# Nanobody design against an ArnR1-like winged helix-turn-helix protein

The target was an ArnR1-like winged helix-turn-helix domain-containing protein from a Candidatus Aenigmatarchaeota archaeon.

Target sequence: MSRIPKESIYILRKLYTWNRIGNKYINVHYVFRAFPKRLRNKKLFKEWVNELVKLELVLLHKNGECISLNKHKLGEIESLIYS

Starting nanobody: QVQLVESGGGLVQAGGSLRLSCAVSGRVDNIYRMGWFRQAPGKEREFVATINWSDGSTLYADSVKGRFTISRDTAKNMVFLQMNSLKIEDTALYYCAVILVFFDDDYDSVVAYTYWGQGTQVTVSS

The two are predicted to dock like this:
């Protein structure tokens, strides 16, 4: 399993806690605003989201404005969140 | 998944022209922007040009303004870079890249781009 940054796990945890799975998407900006102030760096956040999309853990909706968890990867997502 | 394939690179004399092409395939229904970057030996990858997929608006690096033109064909999922008045300094590996995630306006940054091609070499001789 590839190692991902701990900050990317915050994205997964937020989406998971908010039940944003499959078709239940949320605007990317709302996820950004939910981060602790020390982690609110737009450049790093974009990098983290792009990696989660490339790993197919996160799905894009509404022409890239919204994201959700990939329901077919929930096992891997839960392993990352709860480890 | 998105695949990007560049073509059109080659050897050209200074003052000449080349046209680069990039074909985008796979899950292409979420393209926000396409861009071109380049990397010369021993240097970092640098921004060249970017185009908004829906409205066609463009942004260029100062070093290529007036010489290079980015364009797109949304029906064929292709982006192009017309390079005129080429200089020796334009010698580099040219990469096509795509932004899928619409978040902010920092389009000249490498980290904004989700997928990248393998690159096509452009070599400008005197």
């Amino acid at each position: 399993m590839s190692r991902i940054p701990k900050e990317s796990i915050y994205i997964l945890r937020k989406l998971y806690t908010w039940n944003r799975i499959g078709n239940k998407y949320i605007n990317v900006h709302y996820v950004f605003r939910a981060f602790p102030k020390r982690l609110r760096n737009k450049k790093l956040f974009k990098e983290w989201v792009n990696e989660l999309v490339k790993l197919e853990l996160v799905l894009l909706h509404k022409n890239g404005e919204c994201i959700s968890l990939n329901k077919h990867k929930l096992g891997e997502i839960e392993s990352l969140i709860y480890s | 998944q998105v695949q990007l394939v560049e073509s059109g690179g080659g050897l050209v004399q200074a003052g000449g022209s080349l046209r680069l092409s990039c074909a985008v395939s796979g899950r292409v229904d979420n393209i926000y922007r396409m861009g071109w970057f380049r990397q010369a030996p021993g240097k970092e990858r640098e921004f060249v040009a970017t185009i908004n997929w829906s409205d066609g608006s463009t942004l260029y690096a100062d070093s290529v303004k007036g010489r290079f033109t980015i364009s797109r064909d949304t029906a064929k999922n292709m982006v192009f870079l017309q390079m005129n008045s080429l200089k020796i300094e334009d010698t580099a590996l040219y990469y096509c890249a795509v932004i899928l995630v619409f978040f902010d306006d920092d389009y000249d940054s490498v980290v904004a781009y989700t997928y990248w091609g393998q690159g096509t070499q452009v070599t400008v001789s005197s």

All structures and binding effects here were predicted by a model, and experiments might show otherwise.

## The C-terminal side of CDR3

The first mutant carried V111W and Y113D in the binder's CDR3 (numbered sequentially along each chain). The starting design had no reliable placement on the target, so the old residues had no assignable contacts. The mutant underperformed in silico. It could not be placed either, leaving no structural explanation.

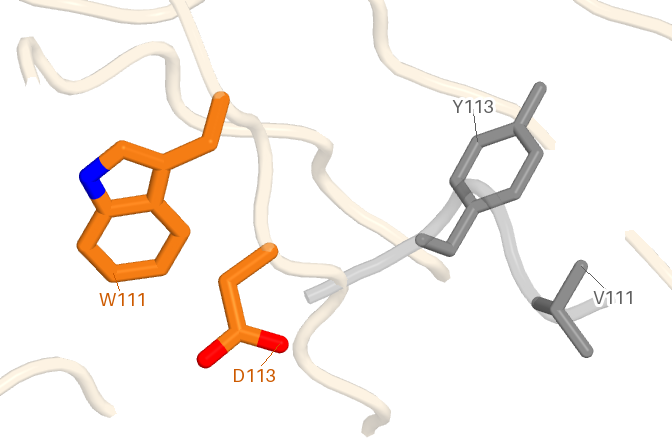
V111W and Y113D, with the old binder laid onto the new pose and no target residue near enough to draw; close-ups show old side chains gray, new ones orange and target residues blue. Each close-up shows one of several predicted models, with close polar atoms joined by dashes; only those that persist from model to model count as bonds in the text.

S109D and V111S were also made in the starting design, again with no known contacts to lose. The predicted effect was strongly positive, and this became the working design. Binder Asp109 formed salt bridges with target Lys43 and Lys46, while Ser111 lay against target Lys43 and Glu47 and made a backbone hydrogen bond to Asn50. An acid and a small polar residue plausibly suited this lysine-rich helix, though their contributions were not separated.

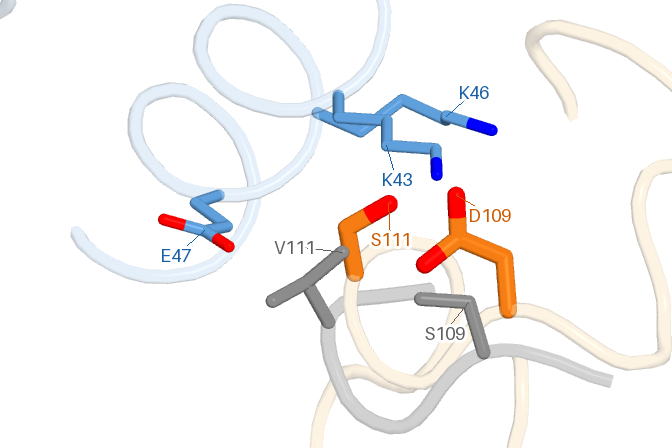
S109D and V111S beside target Lys43, Lys46 and Glu47.

## The Lys43–Lys54 helix and the Gly64 loop

F102H, D109A and Y115A came together. Binder Phe102 had touched target Glu65 and shared a main-chain hydrogen bond with Gly64, Asp109 had paired with target Lys43 and Lys46, and Tyr115 had rested on target Lys54. The mutant was far inferior by the score. No dependable binding mode remained, perhaps because charge pairing and aromatic packing were removed at once.

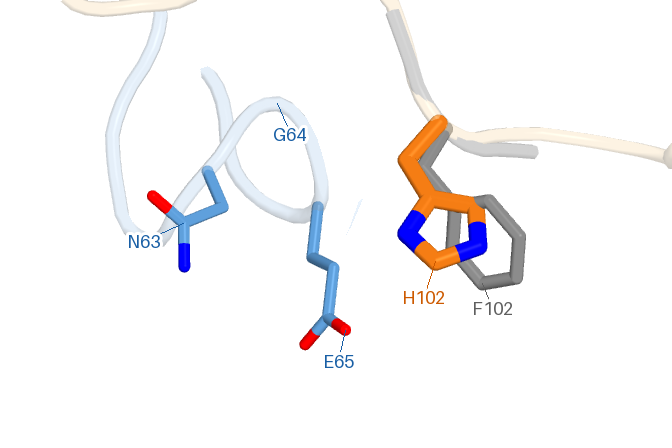
F102H near target Asn63, Gly64 and Glu65.

N52D changed a CDR2 residue with no lasting target contact, and S111T changed the serine lying against target Lys43 and Glu47. The pair was expected to reduce affinity sharply. Binder Thr111 kept the serine's contacts and Asp52 gained none, so the contacts did not explain the loss.

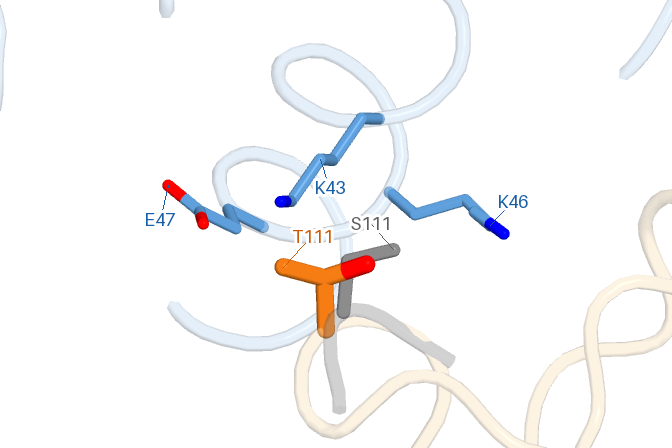
S111T beside target Lys43, Lys46 and Glu47.

N30T altered a CDR1 residue resting on target Asn63, while D106L replaced an acid paired with target Lys46. This mutant underperformed badly in silico. Binder Thr30 made no stable contact and Leu106 only grazed Lys46. Those losses apparently outweighed new packing of binder Leu100 on target Leu60 and binder Thr114 on target Lys54.

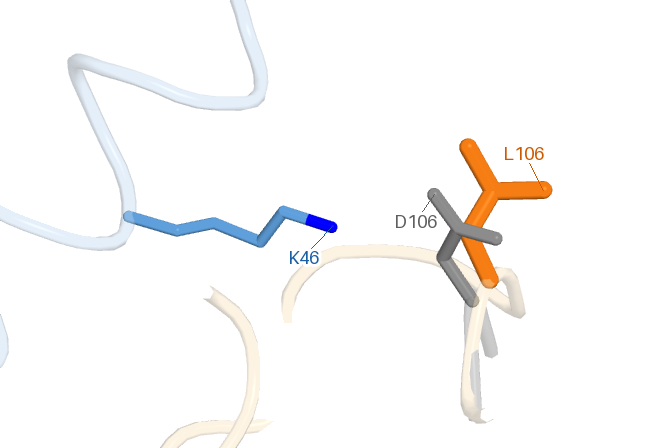
D106L next to target Lys46.

F102M and D109T changed the ring beside target Glu65 and the acid bridging target Lys43 and Lys46. The predicted effect was negative. Binder Met102 preserved the main-chain bond to target Gly64, but Thr109 merely brushed Lys43. Target Lys46 gained a backbone hydrogen bond with binder Val101 and lost packing from Asp104. The missing salt bridges were a likely cause.

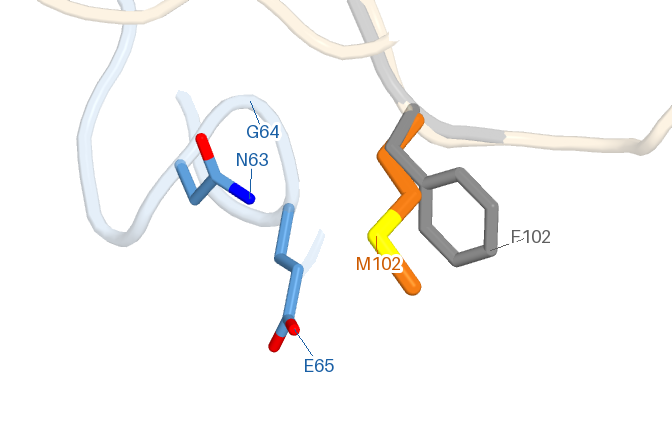
F102M near target Asn63, Gly64 and Glu65.

## CDR3 and the surface around Val28

L100S, F103N and Y115Q made three binder positions more polar. Leu100 had skimmed target Leu60, Asn63 and Gly64, and Tyr115 had leaned on target Lys54. Phe103 had nestled among target Val28, His29, Phe32, Lys42, Phe45 and Lys46, with a backbone hydrogen bond to His29. By the score, the mutant was far inferior. It could not be placed reliably, probably for lack of nonpolar packing.

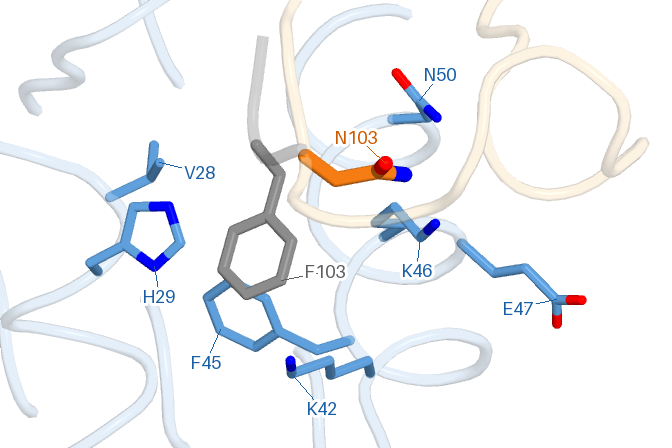
F103N laid onto the earlier design's pose, with target residues including Val28, His29, Phe45 and Lys46.

V101L enlarged a side chain touching target Val49 and Leu60, and F102Y added a hydroxyl to the ring beside target Glu65. The mutant outperformed the working design in silico, and both mutations were carried forward. Binder Leu101 now also reached target Val28 and Lys46, while Tyr102 kept the phenylalanine's contacts. Lys46 gained packing from binder Ser111 and lost its salt bridge to Asp106. Fuller hydrophobic packing by the leucine seemed the likeliest benefit, although neither mutation was tested alone.

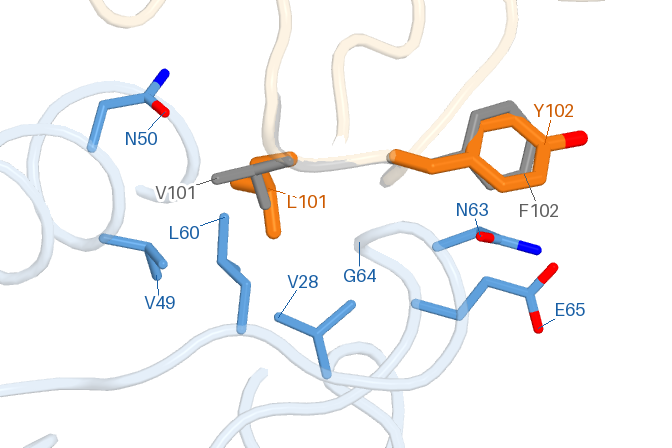
V101L and F102Y with target residues including Val28, Val49, Leu60 and Glu65.

D29S and N30R in CDR1 accompanied A112S in CDR3. Binder Asp29 had no persistent contact, Asn30 had brushed target Asn63, and Ala112 had grazed target Lys46 and Asn50. The predicted effect was neutral, and the mutations were dropped. Binder Arg30 hydrogen-bonded to Asn63, and Ser111 and Ser112 to Lys46, but such bonds may have gained little over bonds to water.

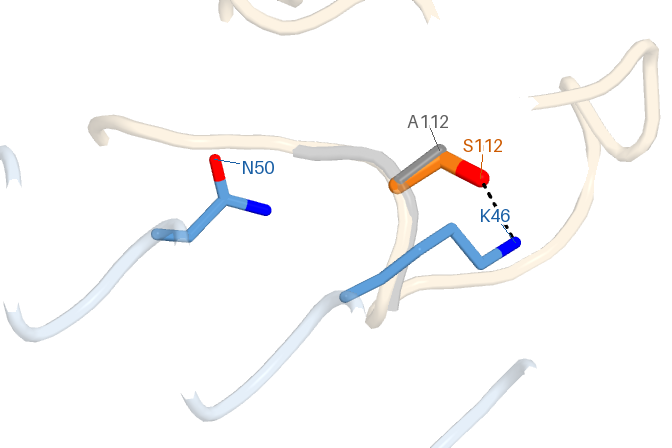
A112S beside target Lys46 and Asn50.

Y102H and F103D replaced the binder rings lying on target Glu65 and in the patch around target Phe32 and Phe45. A large reduction in affinity was expected. Binder His102 hydrogen-bonded to Glu65, and Asp103 paired with target Lys42 and Lys46 but lost the hydrophobic contacts. Binder Asp105 and Asp106 replaced Asp104 at Lys46, and Leu101 left target Leu60. New salt bridges apparently could not substitute for aromatic packing.

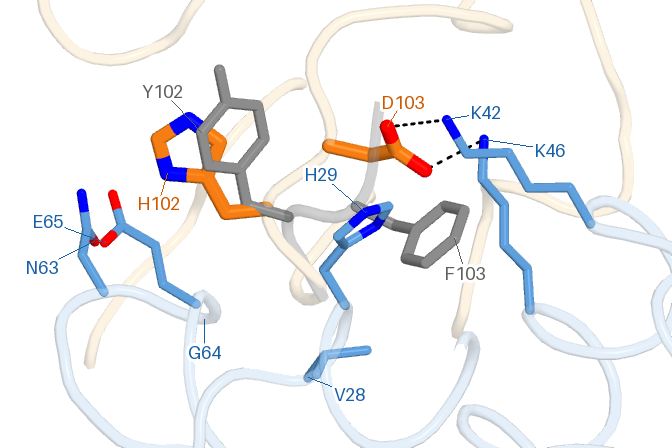
Y102H and F103D with target residues including Val28, His29, Lys42, Lys46 and Glu65.

R27M, L100I and F103L changed a CDR1 arginine without stable contacts, the leucine skimming target Leu60, and the ring against target Phe32 and Phe45. The mutant underperformed by a wide margin in silico and had no trustworthy placement. Leucine may have been too small to replace the ring, although the other mutations could have contributed.

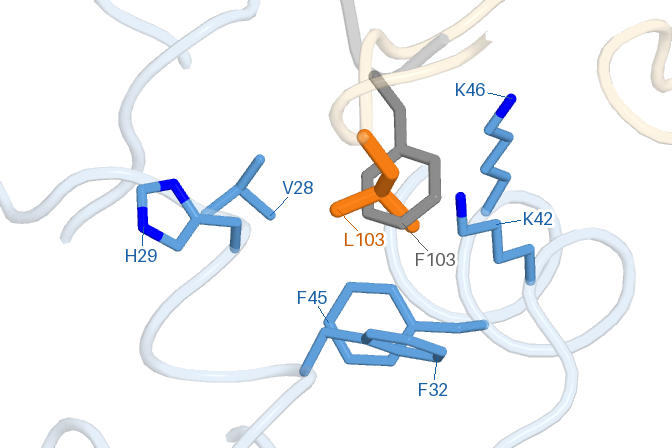
F103L among target Val28, His29, Phe32, Lys42, Phe45 and Lys46.

## Around target Lys46 and Asn50

I99R, at a CDR3 position with no regular target contact, was paired with A112S, where the alanine lightly touched target Lys46 and Asn50. The mutant was about level by the score and was not kept. Binder Arg99 found no partner, while Ser112 hydrogen-bonded to Lys46 and Asp106 regained its salt bridge there. Binder Leu100 replaced Leu101 against target Leu60. These shifts seemingly brought no net benefit.

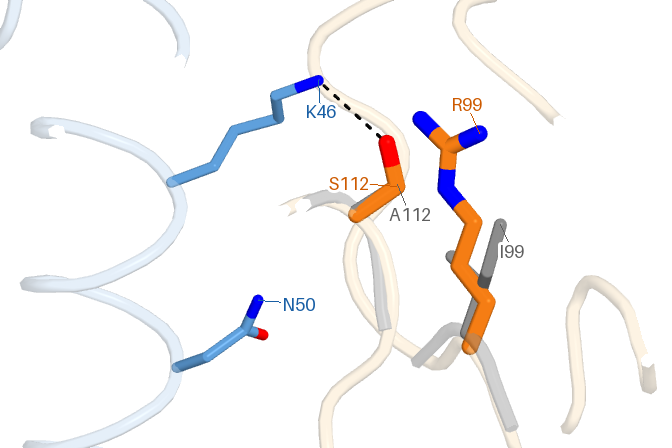
I99R and A112S, with target Lys46 and Asn50.

D109E lengthened the acid paired with target Lys43, and S111N enlarged the serine tucked against target Lys43, Lys46 and Glu47. The predicted effect was strongly negative. The binder's placement became uncertain despite unchanged charge, suggesting that side-chain size mattered along this helix.

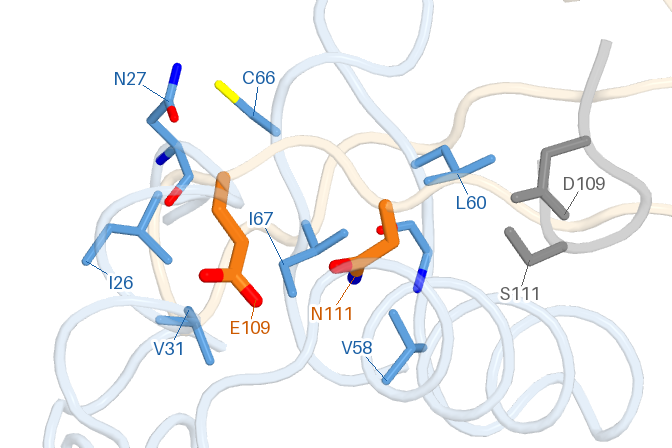
D109E and S111N laid onto the earlier design's pose, with target residues including Ile26, Asn27, Leu60 and Cys66.

Y32L in CDR1 and D105N in CDR3 changed residues lacking steady contacts, and A112S again replaced the alanine near target Lys46 and Asn50. The combination was expected to enhance affinity and became the working design. Binder Leu32 met target Asn63, Tyr102 settled against target Gly64, and Ser111 and Ser112 hydrogen-bonded to Lys46, while Leu101 lost target Leu60. Since both earlier mutants with A112S were neutral, Y32L or D105N probably contributed.

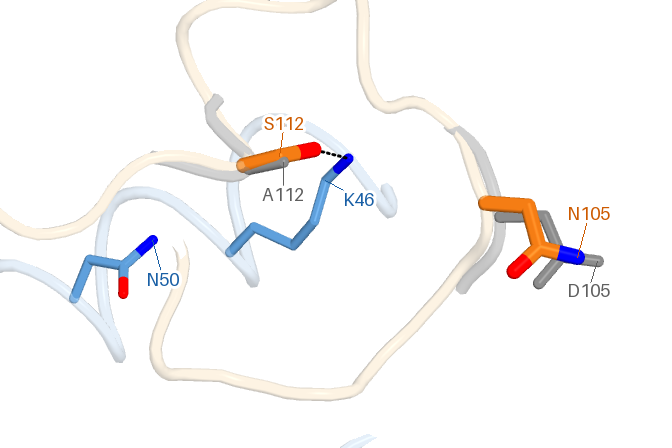
D105N and A112S, with target Lys46 and Asn50.

## Binder position 101 and the facing helix

L101N and S111E changed the leucine on target Val28, Lys46 and Val49 and the serine against target Lys43, Lys46 and Glu47. The mutant was far inferior by the score, with no reliable binding mode. An amide probably suited the valines poorly, and the glutamate may have been crowded or repelled by Glu47.

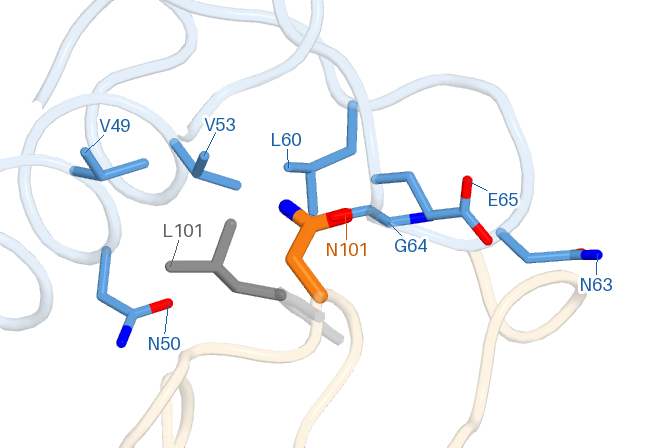
L101N laid onto the earlier design's pose, with target residues including Val49, Val53 and Leu60.

L101A and S111F altered those same contacts, and S112L replaced a serine hydrogen-bonded to target Lys46. In silico, the mutant underperformed heavily. It could not be positioned with confidence, plausibly because alanine left a gap while the bulky replacements crowded the helix.

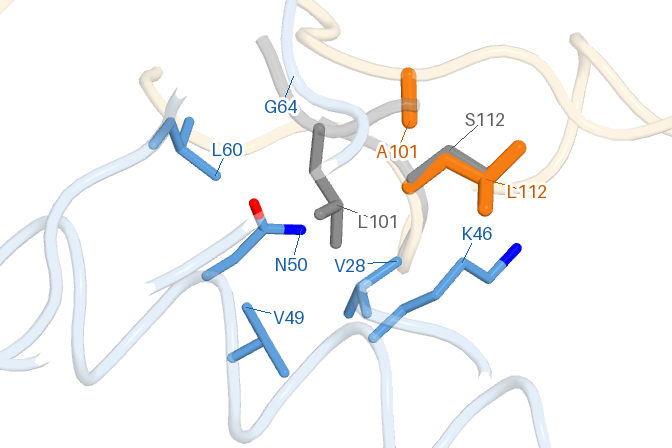
L101A and S112L laid onto the earlier design's pose, with target residues including Val28, Lys46, Val49 and Asn50.

L101K and D109F replaced the leucine against target Val28 and Val49 and the acid paired with target Lys43. They were expected to reduce affinity greatly. No convincing complex emerged, likely because a positive charge faced nonpolar residues near target Lys46 while the Lys43 salt bridge was removed.

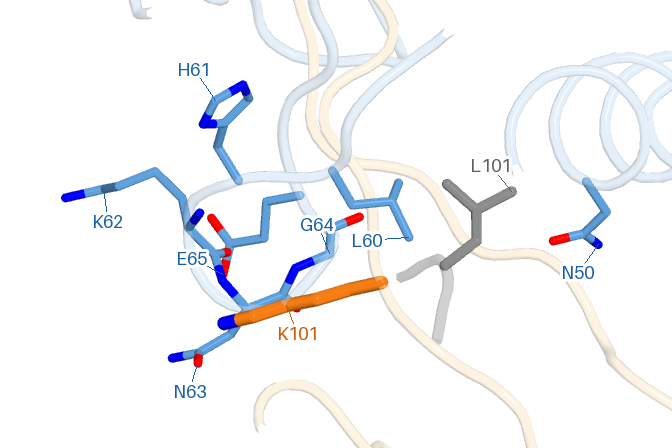
L101K laid onto the earlier design's pose, with target residues including Asn50, Leu60, Lys62 and Glu65.

## The whole interface

The best design carried Y32L, V101L, F102Y, D105N, S109D, V111S and A112S. It was far superior to the start by the score, and its interface was predicted with confidence.

Final nanobody: QVQLVESGGGLVQAGGSLRLSCAVSGRVDNILRMGWFRQAPGKEREFVATINWSDGSTLYADSVKGRFTISRDTAKNMVFLQMNSLKIEDTALYYCAVILLYFDNDYDDVSSYTYWGQGTQVTVSS

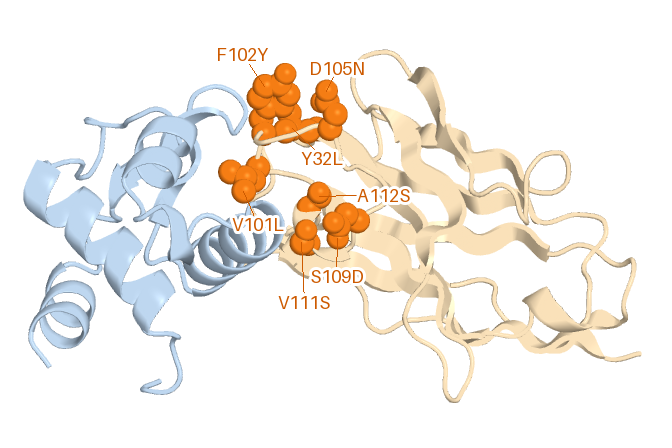
The final complex, with the target pale blue, the binder pale orange and side chains that differ from the start as orange spheres.

The predictions favored an interface carried by CDR3. At its nonpolar center, binder Phe103 lay among target Val28, His29, Phe32 and Phe45, and Leu101 covered target Val28 and Val49. An aromatic residue at binder position 102 rested on target Glu65 while its backbone bonded to Gly64.

Along the target helix, they favored short acids and small polar side chains: binder Asp109 for target Lys43, and binder Asp104, Ser111 and Ser112 for target Lys46. At the edges, binder Thr114 met target Asn50 and Val53, and binder Tyr115, Leu32 and Gln1 touched target Lys54, Asn63 and Glu56, respectively.

The predictions disfavored mutants that replaced binder Phe103 or Asp109, put a tiny, polar or charged residue at 101, enlarged Ser111 or Ser112, or removed the Tyr115 ring. Extra hydrogen bonds and salt bridges did not reliably help. Because every mutant combined mutations, these preferences for single positions remained inferences.